# Side-chain chemistry at a nanobody interface with a DUF35 protein

A site that mixes charged side chains, hydrophobic groups and exposed backbone poses a chemical problem: a binder must compensate for the water it strips from every polar group it covers. Here the site spans strands and loops of a bacterial DUF35 domain-containing protein, and the binder is a nanobody. All structures and binding effects are computed estimates that await experimental confirmation.

Target sequence: MPRTVDDSLFTETPDGTALLGSRCDDCGAHTFPRQGGCPRCTGTAMADVALAREGTLWSFTVQGFRPKTPYRGPEEFAPYGVGYVELPGQLIVEARLTEHDPDRLEIGMPVRLEMIPFRVDEAGEPVLTFAFAPAGRS

Starting nanobody: EVQLVESGGGVVQPGGSLRLSCVASRIISNLLMMAWYRQTPGNQRDWLATIDIYGTTQYADSVKGRFTVSRDNAKNTVYLQMNSLRPEDTALYYCRDLYYDYWGQGTLVTVSS

Modelled complex:
Amino acid sequence: MPRTVDDSLFTETPDGTALLGSRCDDCGAHTFPRQGGCPRCTGTAMADVALAREGTLWSFTVQGFRPKTPYRGPEEFAPYGVGYVELPGQLIVEARLTEHDPDRLEIGMPVRLEMIPFRVDEAGEPVLTFAFAPAGRS
Amino acid sequence: EVQLVESGGGVVQPGGSLRLSCVASRIISNLLMMAWYRQTPGNQRDWLATIDIYGTTQYADSVKGRFTVSRDNAKNTVYLQMNSLRPEDTALYYCRDLYYDYWGQGTLVTVSS
């Protein structure tokens, strides 16, 4: 398996790689990343949980930005997509999206977790992070 | 039927420039993250540069400042502009789609006087 940006963020399930979060045994609140204290009830009975691999696009932004000076890099133009994905019964997670065309994104659309290359290591191999991709037809 | 096709290789004098192209078939990829590598006989492929769909680039120290990677999404093409070429840049150059893990066939660059 290729390395990830932080292996502590992920766990393997029979259905594939999932985000590794916490669930409060006292009130049911979920977190990502894992943490030892509940943000909703302040309890400490936090259990590790593999978060849902599928969810819905709760909101998104797509931003275009082009540096105007050569000192910041040559004519870089980087449209940028961030989504807020609702994992059912769990939480909303901020993540990259694999779809960057705002005309192809729609609030409420189904999305699925994918591991995508984030950078290349010193051996020239990809290092992965997570993103959400459109999950086909809804 | 994934295909990446490199082109633009050739023979050039030291100090010269070449621009390589890597064209992806329309069906196979949004070019989420693409990279250039090179290989000399008897050695592993060396990573040179990456570019992601956001336009973010990364370069190996050996080529930083001399090579520039860029992309044209309308043409499903990634470029490698190579300036100030040296004899040690002689190699077979490959592009790779890091998301699907596809490689092109390579294009030969020879730098000699």

Numbering is sequential along each chain, and residues belong to the binder unless labelled as the target's. Each mutant is made from, and compared with, the best design so far, called the working design.

## 1. T56S+Y99R

Upon T56S+Y99R, the complex is predicted to form more readily. In CDR3, Y99 hydrogen-bonds to target E114 and lies against target I116 and P117; arginine instead forms a salt bridge with that glutamate and touches target T98 and P117. Position 56 in CDR2 makes no lasting contact either way, so charge pairing is a plausible, though not isolated, cause. Both substitutions are kept.

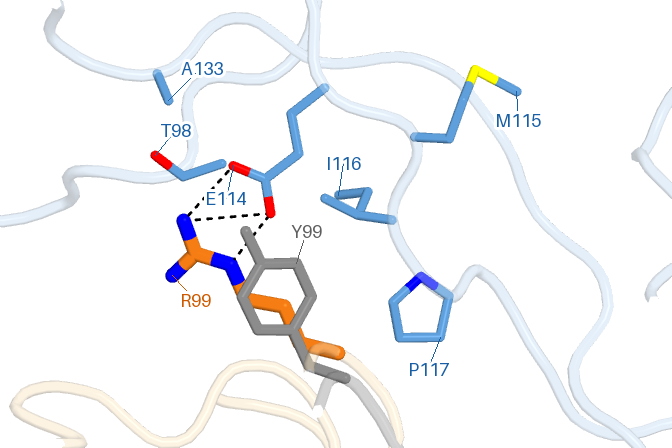
Y99R near target T98, E114 and P117, with the old side chain gray, the new one orange and target residues blue. Throughout, dashed lines are the polar contacts of just the one model drawn; only those that persist from model to model count as bonds in the text.

## 2. S29R

For S29R, the computed change in binding is an increase. Serine at this CDR1 position has no stable partner, whereas arginine reaches target E99 to form a salt bridge. It also rests against target R104, where any like-charge repulsion appears to be outweighed. S29R joins the working design.

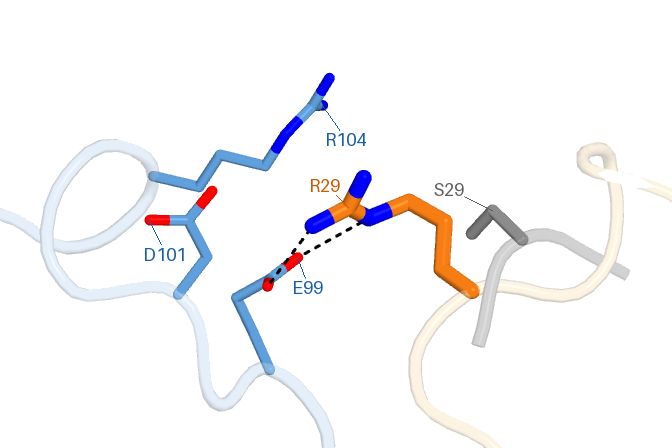
S29R beside target E99, D101 and R104.

## 3. R29L+G55A

Carrying R29L+G55A, the binder is expected to attach far less firmly. Leucine cannot pair with target E99 and only grazes target R104, while position 55 in CDR2 remains without steady contact. The lost salt bridge is the likelier cause.

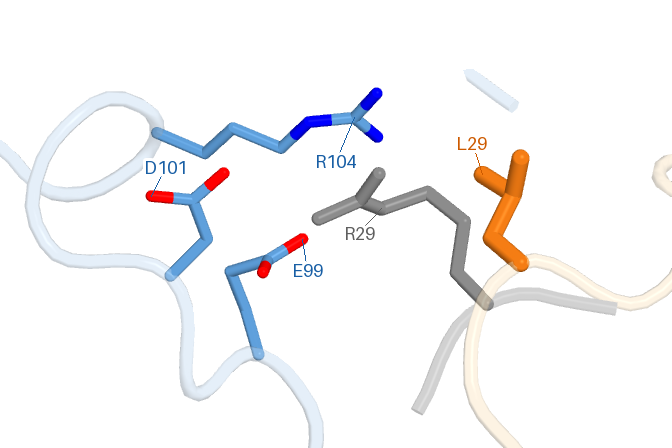
R29L beside target E99, D101 and R104.

## 4. N30G

In the modelled complex, N30G binds far less favorably than the working design. N30 in CDR1 hydrogen-bonds to target E99 and to the backbone of target T98 and H100. Glycine keeps none of these bonds, and the R29 salt bridge also disappears, suggesting that the asparagine amide helps position the loop.

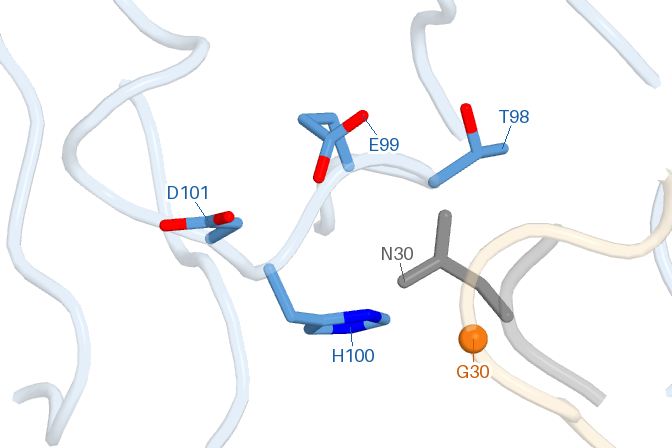
N30G with target T98, E99 and H100.

## 5. G55Y+Q58K

Under G55Y+Q58K, interaction is predicted to be strongly disfavored. Within CDR2, Y55 gains contact with target F77, but K58 gives up the hydrogen bond to the backbone of target V120. Lysine, unlike glutamine, has no side-chain acceptor, which may explain the loss, although replacing a flexible glycine could also contribute.

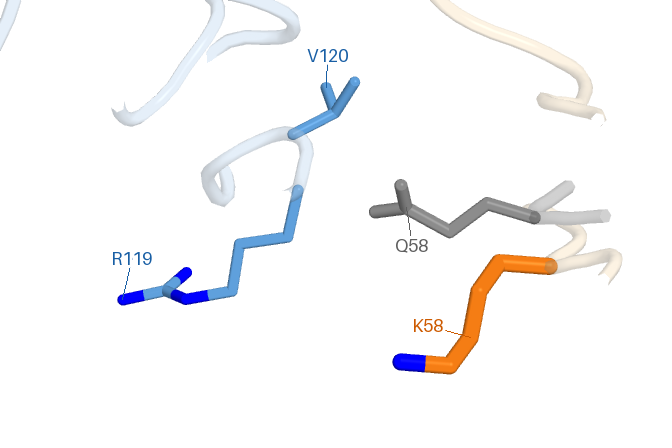
Q58K near target R119 and V120.

## 6. I53K+G55D+R96K

With I53K+G55D+R96K, predicted affinity falls sharply. Beforehand, I53 in CDR2 touches target H100, and binder R96 in CDR3 pairs with target E125. The mutant cannot be placed reliably on the target, so its contacts offer no explanation.

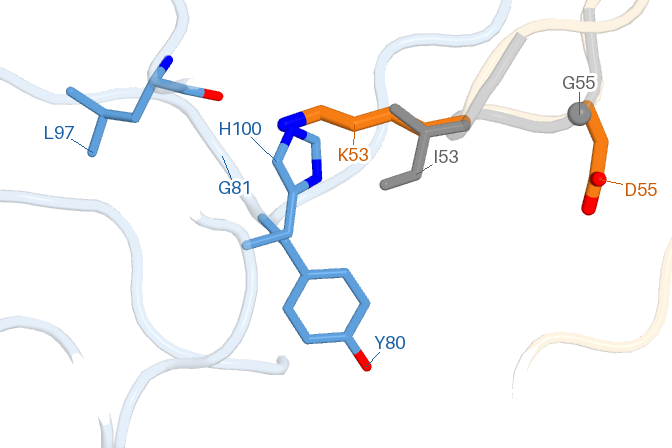
I53K+G55D laid onto the earlier design's pose, near target Y80, L97 and H100.

## 7. L32K+T50A+Y54F

Upon L32K+T50A+Y54F, the modelled complex forms much less readily. L32 in CDR1 sits against target T98 and I116, whereas lysine only brushes the threonine. In CDR2, A50 scarcely reaches target V120, and F54 keeps target Y80 while exchanging target A78 and H100 for target R96. The binder shifts, gaining some packing through Q58 and R99 but losing the R29 contacts and an N30 hydrogen bond. Charge beside a hydrophobic patch may be costly, though the effects cannot be separated.

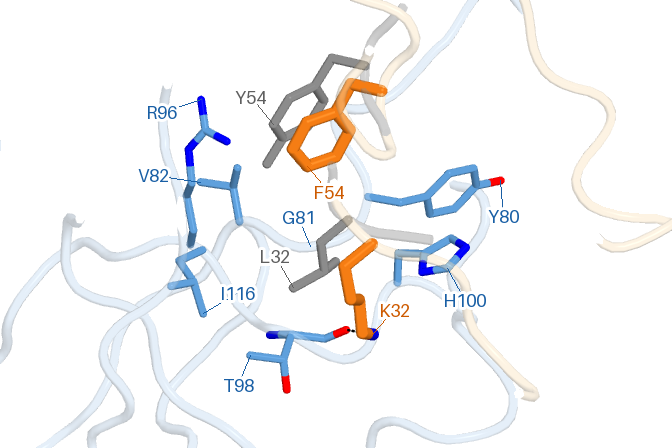
L32K+Y54F among target Y80, R96, T98, H100 and I116.

## 8. R29S+R99N

The computed effect of R29S+R99N is a large decrease in binding. S29 has no steady contact, and N99 retains only target P117. The shifted pose lets binder R96 hydrogen-bond to the backbone of target G124, apparently too little to replace the salt bridges to target E99 and E114.

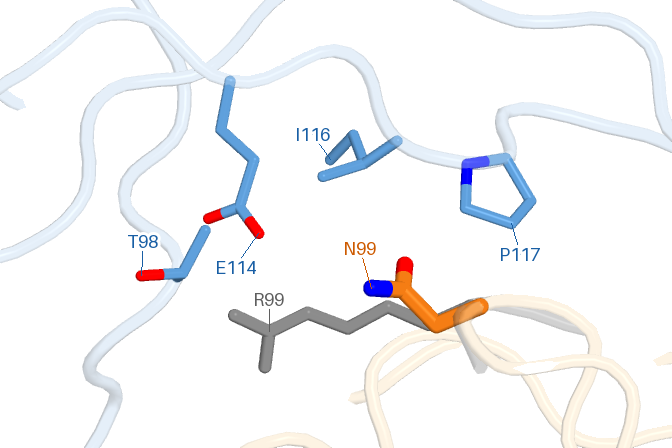
R99N near target T98, E114 and P117.

## 9. N30Y+Y54I

Bearing N30Y+Y54I, the binder is predicted to hold less firmly. Y30 still bonds to target E99 and lies against it and target H100, but its backbone bonding moves from target T98 and H100 to target D101. I54 touches only target Y80, and L32 slides from target T98 to P117 as the pose shifts. Either substitution could disturb the fit.

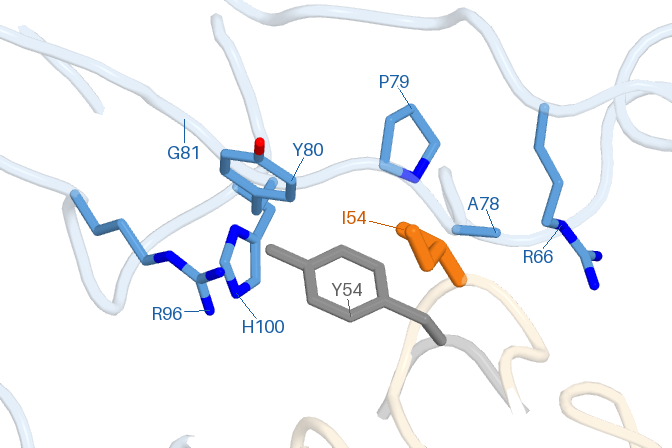
Y54I near target A78, Y80 and H100.

## 10. M33V

As modelled, M33V binds much less favorably than the working design. The long, flexible methionine in CDR1 extends along target P117, F118 and R119, while the short, branched valine reaches only the proline. The binder moves, separating N30 from the target T98 backbone and Y54 from target H100. Methionine's reach therefore seems to steady the wider interface.

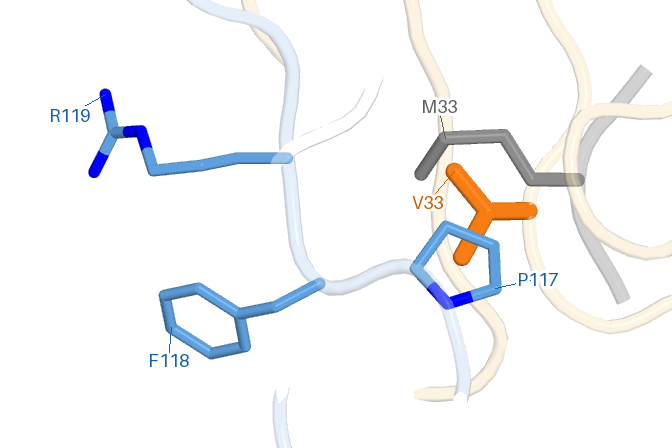
M33V against target P117, F118 and R119.

## 11. R29S+R99L

Under R29S+R99L, the computed interaction is heavily disfavored. L99 makes hydrophobic contact with target I116 and P117, but neither new residue can form a salt bridge, and the altered pose draws Y54 away from target H100. As in mutant 8, packing appears to be a poor exchange for charge pairing, though position 99's own share is unresolved.

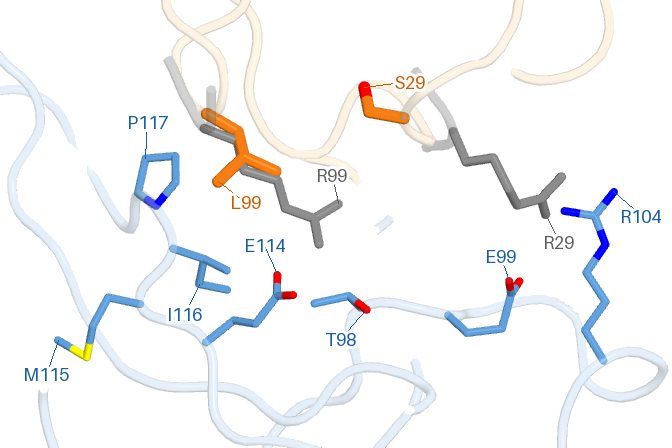
R29S+R99L with target E99, R104, E114, I116 and P117.

## 12. I53E+R96V

With I53E+R96V, affinity is expected to drop steeply. A charge replaces the hydrophobic neighbor of target H100, and valine cannot form a salt bridge with target E125. No dependable pose emerges, so either explanation remains conjecture.

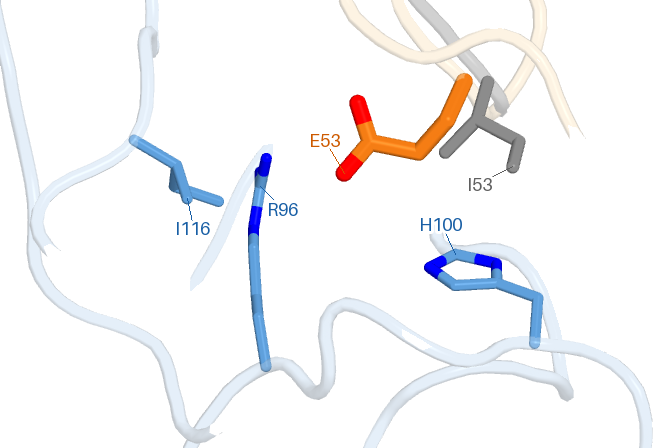
I53E laid onto the earlier design's pose, near target R96, H100 and I116.

## 13. I53Y

Upon I53Y, the complex is predicted to form less readily. Tyrosine preserves the contact with target H100, but L32 loses target I116. The bulkier ring may prevent the neighboring CDR1 from seating closely.

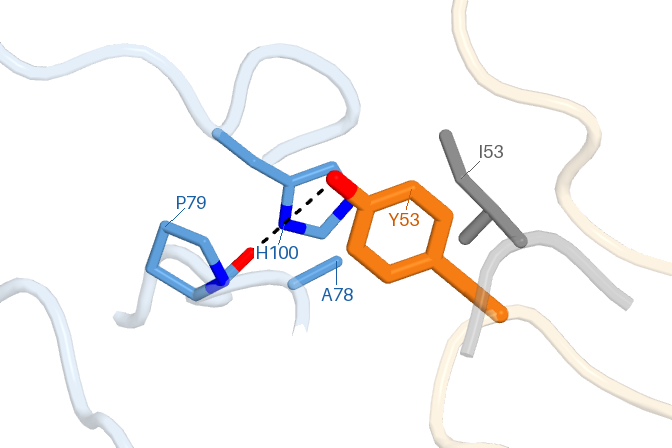
I53Y beside target A78, P79 and H100.

## 14. L32I+T50A+Q58E

For L32I+T50A+Q58E, computed binding increases. I32 keeps target T98 and I116 and adds target P117. A50 still meets target V120, while E58 retains the hydrogen bond to that valine's backbone and now also lies against it. Closer packing may explain the gain, but no single substitution can be credited. T50A also occurs in mutant 7, so that result does not rule alanine out. All three enter the working design.

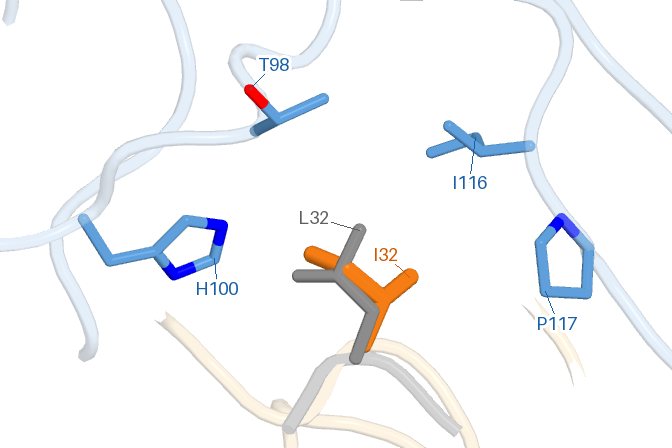
L32I among target T98, I116 and P117.

## 15. R96H

Carrying R96H, the binder is expected to attach much less firmly, and its position becomes uncertain. Histidine is shorter than arginine and mostly neutral, so probably cannot sustain the salt bridge to target E125. Mutants 6 and 12 also replace this arginine and lack a reliable pose, consistent with an anchoring role.

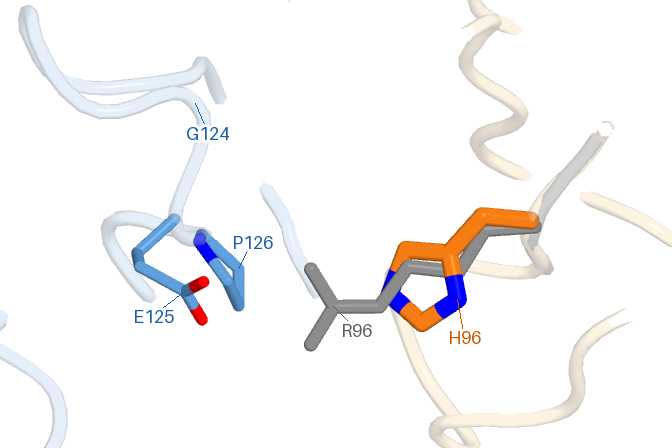
R96H laid onto the earlier design's pose, near target G124, E125 and P126.

## 16. R29L

In the model, R29L binds far less favorably than the working design. Contacts with target E99 and R104 vanish, and N30 loses its hydrogen bonds to target E99 and the target T98 backbone. This supports the reading of mutant 3 and, with mutant 4, suggests that R29 and N30 stabilize each other.

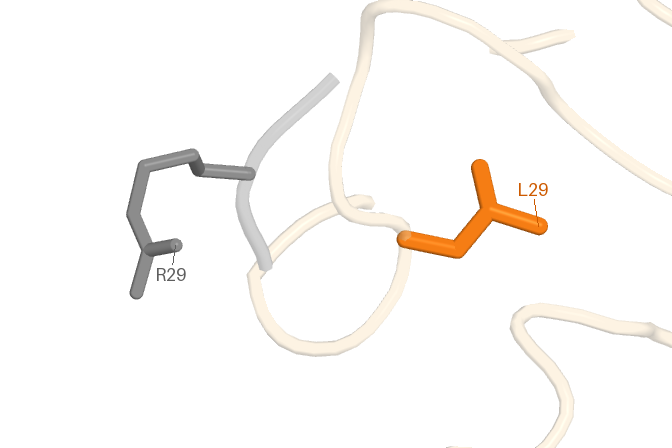
R29L with the old binder laid onto the new pose and no target residue near enough to draw.

## 17. I32G+I53L+Y54N

Under I32G+I53L+Y54N, predicted interaction is greatly disfavored. G32 loses the packing of isoleucine, L53 hardly meets target H100, and N54 touches target Y80 in place of target R96 and H100. The R29 salt bridge and some N30 contacts also go. Reduced hydrophobic packing probably loosens both loops, though individual contributions are unknown.

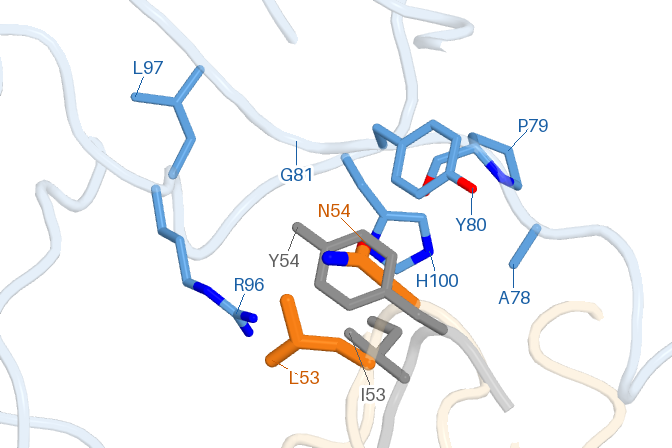
I53L+Y54N near target Y80, R96 and H100.

## The resulting design and the site's preferences

The best design is mutant 14, which differs from the start by S29R+L32I+T50A+T56S+Q58E+Y99R. It is predicted to bind far better than the starting nanobody, with a confidently modelled interface.

Final sequence: EVQLVESGGGVVQPGGSLRLSCVASRIIRNLIMMAWYRQTPGNQRDWLAAIDIYGSTEYADSVKGRFTVSRDNAKNTVYLQMNSLRPEDTALYYCRDLRYDYWGQGTLVTVSS

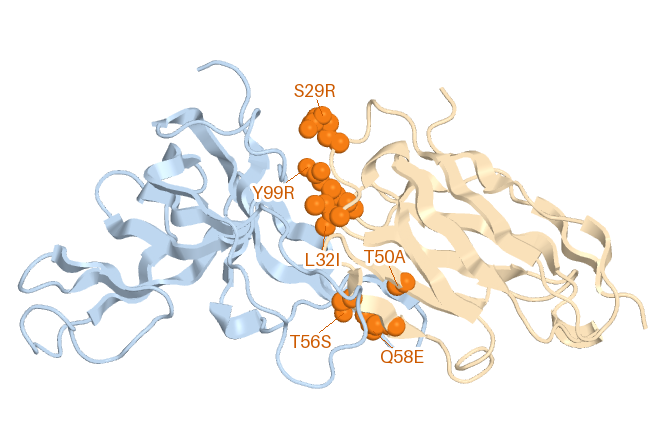
The final complex, with the target pale blue, the binder pale orange and side chains that differ from the start as orange spheres.

The predictions favor arginines at binder positions 29, 96 and 99, facing target E99, E125 and E114 respectively. They also favor side chains that hydrogen-bond to the target backbone: asparagine at 30, and glutamate or glutamine at 58.

The preferred packing places isoleucine at 32 and the long methionine at 33 along the target strand around P117, with isoleucine at 53 and tyrosine at 54 against target H100. A small residue suffices at 50. L98 and framework residues Y37 and W47 also contact the target, but their alternatives are untested.

The predictions argue against removing the salt bridges, shortening residues 30 or 33, or placing a bulky tyrosine at 53. Less certainly, because the evidence comes from combined substitutions, they disfavor lysine or glycine at 32, charge at 53, non-aromatic residues at 54 and lysine at 58.